# Single-residue edits to a minibinder against a YHS domain-containing protein

The target was a YHS domain-containing protein from Flavobacteriia, and the sequence used may represent one domain of it.

Target sequence: MRKFIIIILAFVSFGINAQQTDYNLKKGYAAEGYDVTEYFNNKAVEGHKDFTHAYDGVKFKFANQANLDKFKANPTQFLPQYGGYCAYAVADKGKKVGVDPETFEIRDGKLYLFYNSWGNNTLENWTEEGPEKLKAQADAAWAKVQYEKS

The site spanned helices and loops and combined lysines with aromatic, aliphatic and polar side chains. The binder was a 67-residue minibinder that engaged it mainly through its second helix, where every edit fell.

Starting design: QQYQRMSRRERERYLRELRRRLREFRRSRRRRRRRGRISDEEEKDLDNIEYNLELQIDRELRALAAQ

All structures and binding outcomes described here were computed, not measured. Each step made one edit to the best design so far, the current lead, and was compared with it.

## Step 1: Gln56 to Ile

The predicted binding call for Gln56 to Ile was a large loss. The glutamine had only grazed target Asn120, and with isoleucine the binder could no longer be placed reliably on the target. So faint a contact did not explain the drop, although a branched hydrocarbon may have suited this polar neighbor poorly. The starting design remained the current lead.

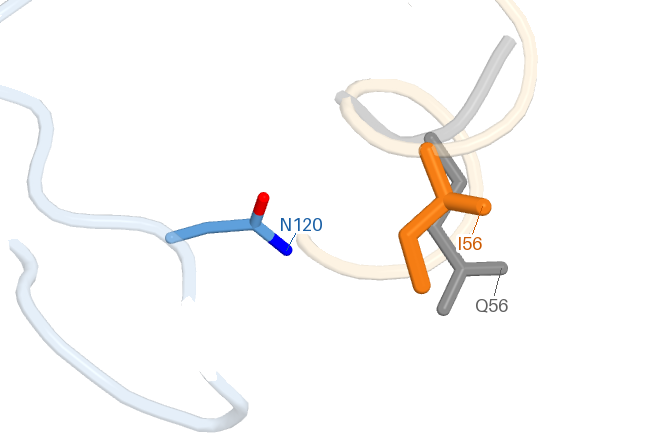
Gln56 to Ile beside target Asn120, with the old side chain in gray, the new one in orange and target residues in blue. Dashes in these pictures mark polar contacts in a single prediction; the text goes by what most predictions agree on, which may be fewer bonds.

## Step 2: Asp47 to Ile

Asp47 to Ile was annotated as reducing predicted affinity. The aspartate had brushed target Lys96 and Val97, whereas isoleucine rested against Val97. Binder Glu54 gained a salt bridge to target Lys93, but Glu50 lost its own to target Lys95, and binder Tyr51 and Leu55 lost contact with target Lys93 and Thr122, respectively. These losses apparently outweighed the gains, and the edit was dropped.

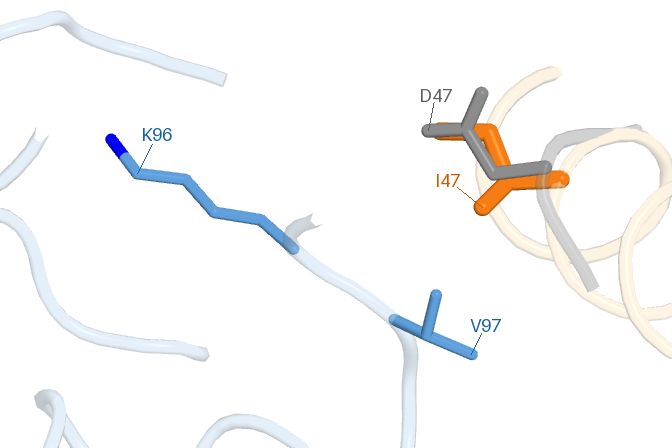
Asp47 to Ile, with target Lys96 and Val97.

## Step 3: Glu50 to Leu

With Glu50 to Leu, predicted binding moved sharply downward. The glutamate had formed a salt bridge with target Lys95, and the leucine variant had no dependable modelled position on the target. Leucine offered neither charge nor hydrogen bonding to the lysine's amino group, which probably contributed. Glu50 was retained.

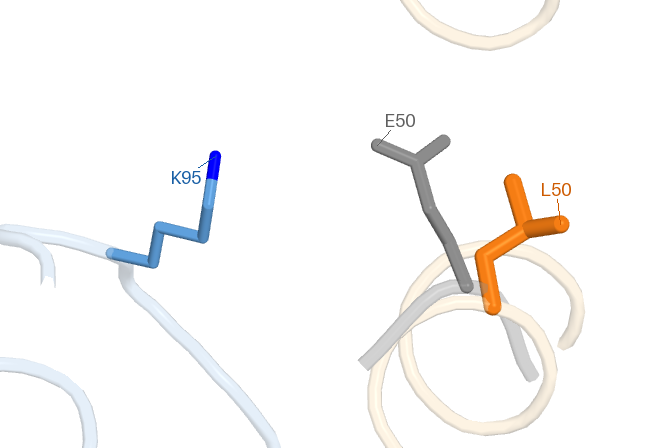
Glu50 to Leu, with target Lys95.

## Step 4: Asn52 to Thr

The call for Asn52 to Thr was a loss in predicted binding. Asparagine had lain against target Trp118 and hydrogen-bonded to target Asn120. Threonine kept the tryptophan contact but bonded to target Tyr115 instead. Its shorter, branched side chain seemed a poorer fit among these residues, and it was not adopted.

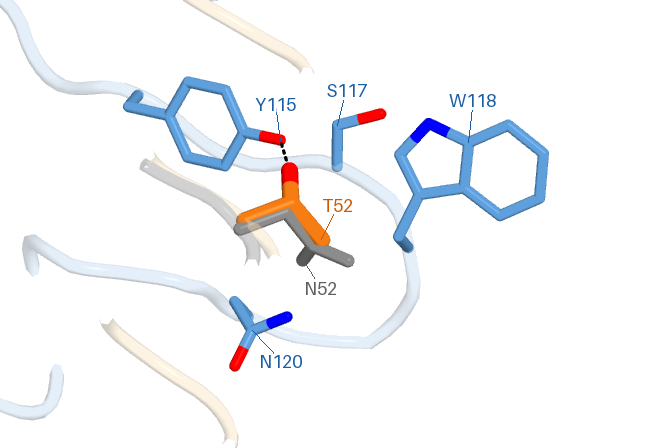
Asn52 to Thr, with target Tyr115, Ser117, Trp118 and Asn120.

## Step 5: Tyr51 to Phe

Tyr51 to Phe was classed as affinity-enhancing in the prediction. The tyrosine ring had nestled among target Ala89, Lys93, Val97 and Tyr115, and phenylalanine preserved these contacts while adding target Thr122. Burying a hydroxyl without a partner is costly, so removing it may have let the ring settle better into this largely nonpolar pocket. The Phe51 design became the current lead.

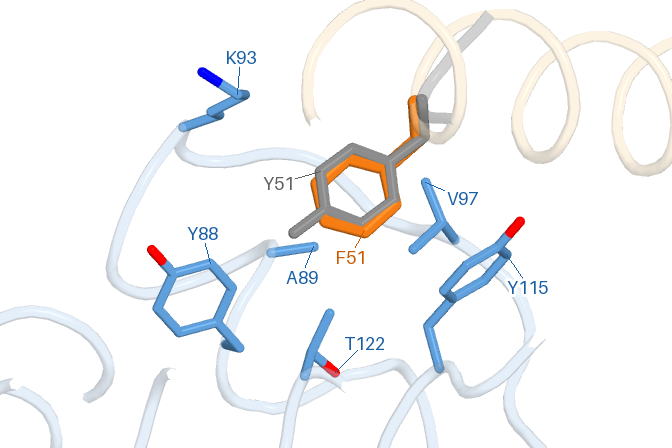
Tyr51 to Phe, with target Tyr88, Ala89, Lys93, Val97, Tyr115 and Thr122.

## Step 6: Glu50 to Gln

For Glu50 to Gln, the direction of predicted binding was downward. The salt bridge to target Lys95 gave way to a marginal contact. Because glutamine has nearly the shape of glutamate but is neutral, the result suggested that the charge mattered. The current lead was unchanged.

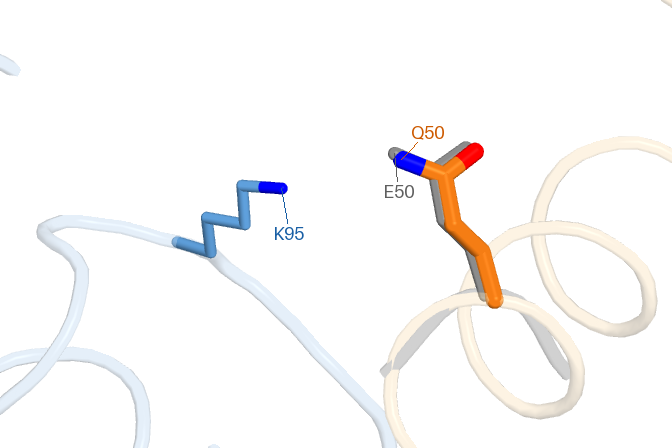
Glu50 to Gln, with target Lys95.

## Step 7: Glu54 to Trp

Glu54 to Trp was called a large loss in modelled binding. Glutamate had lain along target Lys93 and paired with target Lys95, and tryptophan kept only the Lys93 contact. The salt bridges from binder Glu50 to target Lys95 and from binder Asp58 to target Lys93 also disappeared, as did the contact between binder Phe51 and that same Lys93. The bulky, neutral ring appeared to disturb the whole charged patch, and the edit was discarded.

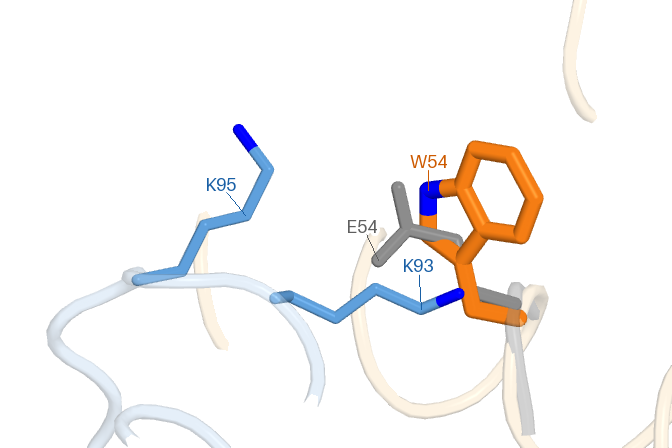
Glu54 to Trp, with target Lys93 and Lys95.

## Step 8: Asn52 to Gln

The annotation for Asn52 to Gln was a reduction in predicted affinity. In the current lead, asparagine hydrogen-bonded to target Tyr115 and Asn120 and leaned on target Trp118. Glutamine still met Trp118 and bonded to it, but lost the original hydrogen bonds. The extra methylene probably carried the amide past those partners. Asn52 was kept.

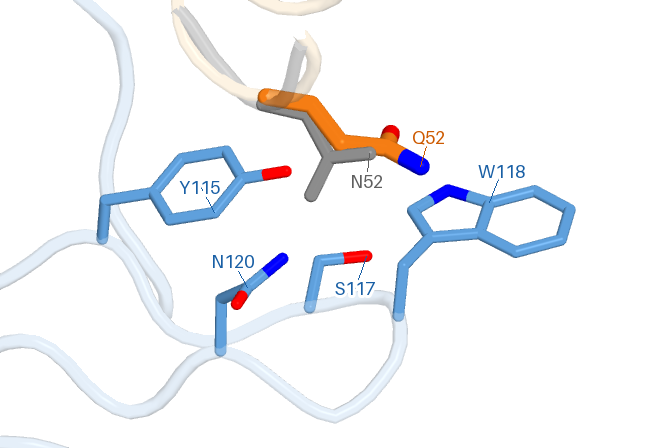
Asn52 to Gln, with target Tyr115, Ser117, Trp118 and Asn120.

## Step 9: Asn48 to Gln

Asn48 to Gln moved predicted binding in no clear direction. Both residues hydrogen-bonded to the backbone of target Gly98 and sat against target Tyr115. This position evidently had room for either amide. With no advantage shown, the current lead kept Asn48.

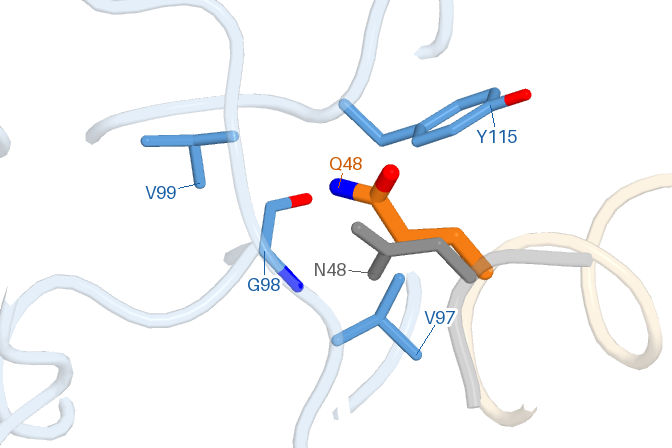
Asn48 to Gln, with target Val97, Gly98, Val99 and Tyr115.

## Step 10: Phe51 to Leu

The computed binding call for Phe51 to Leu was a large loss. Phenylalanine had filled the space among target Ala89, Lys93, Val97, Tyr115 and Thr122, whereas the leucine variant yielded no trustworthy complex. Since both tyrosine and phenylalanine had been accommodated, the pocket seemed to need the size and flat face of a ring as well as hydrophobicity. Phe51 stayed.

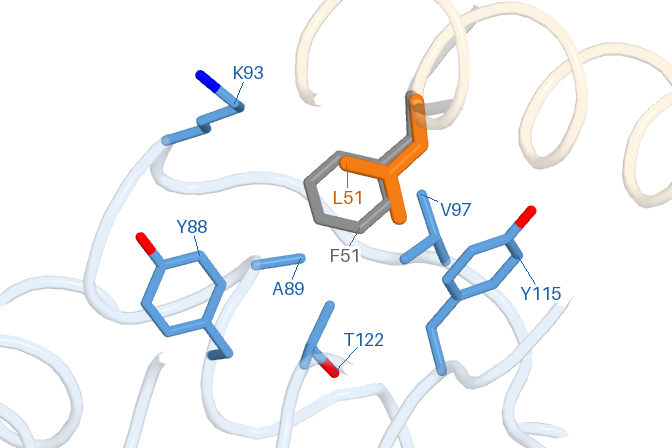
Phe51 to Leu, with target Tyr88, Ala89, Lys93, Val97, Tyr115 and Thr122.

## Step 11: Asn52 to Gly

Asn52 to Gly was annotated as about neutral for predicted affinity. The hydrogen bonds to target Tyr115 and Asn120 faded to slight contacts, and the Trp118 contact was lost. Binder Asn48, however, gained a backbone-mediated hydrogen bond to target Tyr115. Removing the side chain may have allowed a compensating close approach that threonine and glutamine did not. The edit was not carried forward.

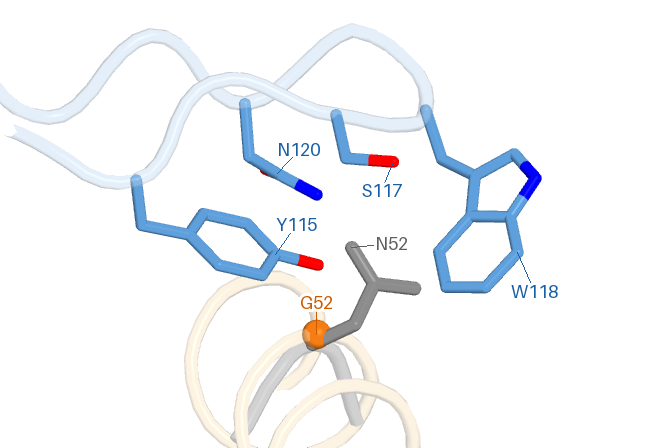
Asn52 to Gly, with target Tyr115, Ser117, Trp118 and Asn120.

## Step 12: Glu50 to Asp

Predicted binding went steeply downward with Glu50 to Asp. The salt bridge to target Lys95 survived, but binder Phe51 lost contact with target Lys93, and binder Leu55 with target Tyr115 and Thr122. The shorter acid may have reached the lysine only by shifting the helix. Together with the leucine and glutamine results, this implied that both charge and length mattered. Glu50 was again retained.

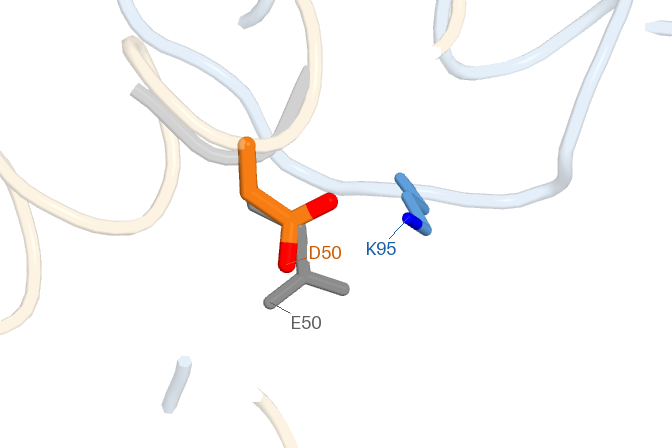
Glu50 to Asp, with target Lys95.

## Step 13: Ile49 to Arg

The call for Ile49 to Arg was a gain in predicted binding. Isoleucine had touched target Trp118 in the starting design but had no persistent target contact in the current lead, and arginine made none either. The contacts therefore did not explain the gain, though a polar, helix-favoring residue may have suited an exposed position. The Arg49 design became the current lead.

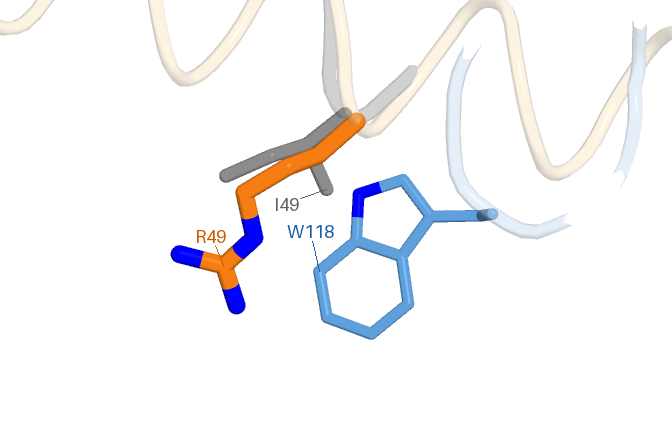
Ile49 to Arg, with target Trp118.

## Step 14: Gln56 to Asp

Gln56 to Asp was marked as enhancing predicted affinity. Glutamine had no consistent target contact in the current lead, whereas aspartate hydrogen-bonded to target Asn120. Binder Asn52 also came to rest against target Tyr115. A short carboxylate can accept a hydrogen bond from an asparagine amide, which isoleucine could not have done, and this probably helped secure that part of the helix. Asp56 joined Phe51 and Arg49 in the current lead.

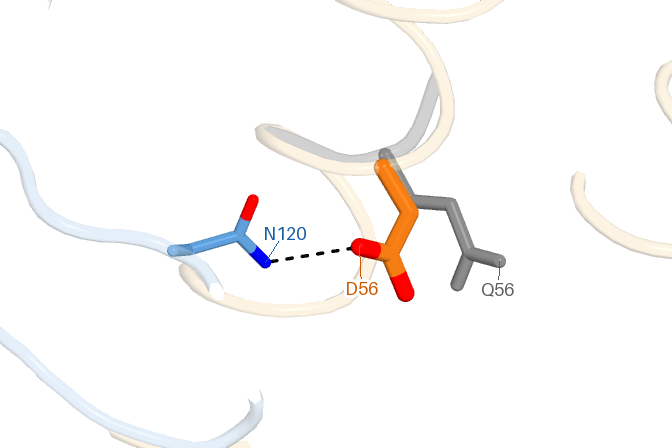
Gln56 to Asp, with target Asn120.

## Step 15: Asn52 to Leu

Asn52 to Leu sent predicted binding far downward. Asparagine had hydrogen-bonded to target Tyr115 and Asn120 while fitting against Tyr115 and Trp118. With leucine, the modelled placement of the binder became uncertain. Given that glycine had been tolerated, the likely problem was nonpolar bulk against polar groups, beyond the missing hydrogen bonds themselves. The edit was rejected.

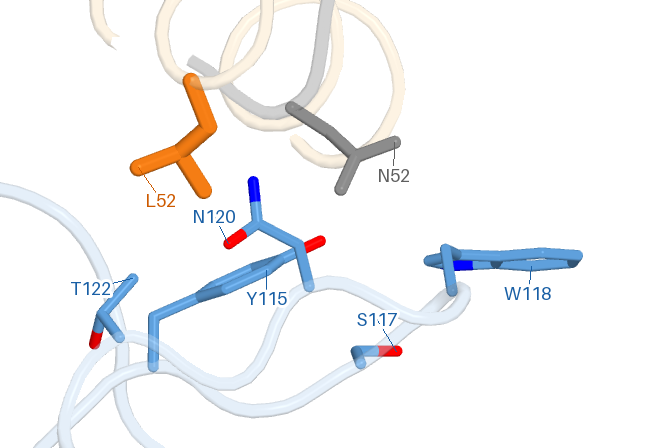
Asn52 to Leu, with target Tyr115, Ser117, Trp118, Asn120 and Thr122.

## Step 16: Asn52 to Ser

The predicted binding call for Asn52 to Ser was a loss. Serine made only glancing contact with target Tyr115, Trp118 and Asn120, and binder Leu55 lost touch with target Thr122. It seemed too short to replace the amide, and it did not bring the compensating bond seen with glycine in an earlier lead. Asn52 remained.

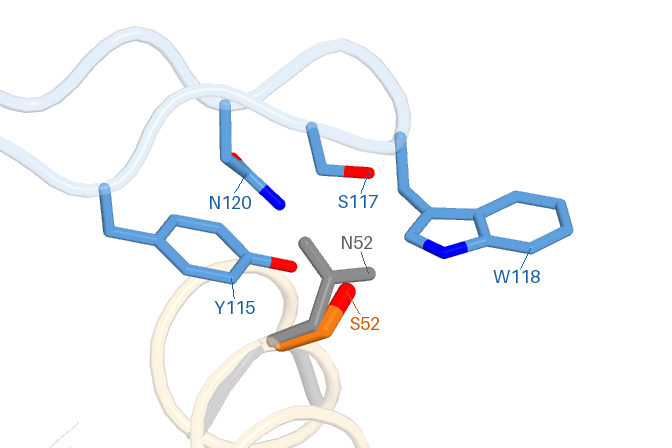
Asn52 to Ser, with target Tyr115, Ser117, Trp118 and Asn120.

## Step 17: Lys44 to Gln

Lys44 to Gln was annotated as essentially affinity-neutral in the prediction. Lysine had hydrogen-bonded to the backbone of target Leu25, and glutamine bonded to the backbone of target Lys96 instead. One backbone partner apparently served about as well as the other. The current lead kept Lys44.

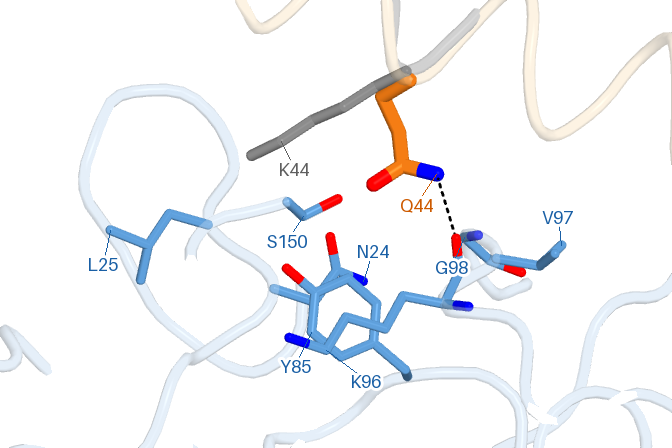
Lys44 to Gln, with nearby target residues including Asn24, Leu25, Lys96, Val97 and Gly98.

## The final design

The best design overall carried Tyr51 to Phe, Ile49 to Arg and Gln56 to Asp. Its predicted binding was far better than that of the starting design, and its interface was modelled with confidence.

Final design: QQYQRMSRRERERYLRELRRRLREFRRSRRRRRRRGRISDEEEKDLDNREFNLELDIDRELRALAAQ

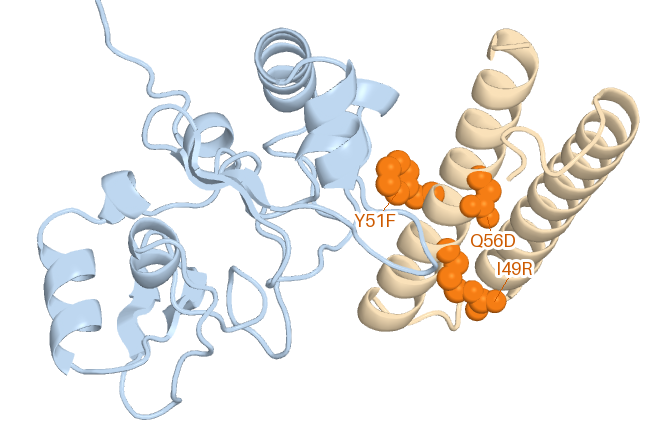
The whole final complex, with the target in pale blue, the binder in pale orange and the side chains that differ from the start as orange spheres.

## What the predictions favored at this site

The predictions favored an aromatic ring at binder position 51, with phenylalanine preferred to tyrosine, in the pocket formed by target Ala89, Lys93, Val97, Tyr115 and Thr122. Binder Leu55, never itself edited, extended this packing to target Tyr88, Tyr115, Asn120 and Thr122.

Beside the pocket, acidic side chains were favored. Binder Glu50 and Glu54 paired with target Lys95, and the unedited Asp58 with target Lys93. Position 50 did best with the full length of glutamate as well as its charge.

Around target Tyr115, Trp118 and Asn120, the preference was for compact hydrogen-bonding groups: asparagine at binder position 52, where only glycine did about as well, and aspartate at 56. Binder Arg59 also bonded to target Asn120 in the final model. Binder positions 44 and 48 bonded to the target backbone and each tolerated glutamine, while position 49 favored arginine over isoleucine without a lasting contact.

The predictions argued against leucine in place of the binder's ring at 51, against shortening or neutralizing Glu50, and against serine, threonine or glutamine at 52. They also disfavored every hydrophobic replacement tried for a polar binder residue at positions 47, 50, 52, 54 and 56, even where it created a new local contact.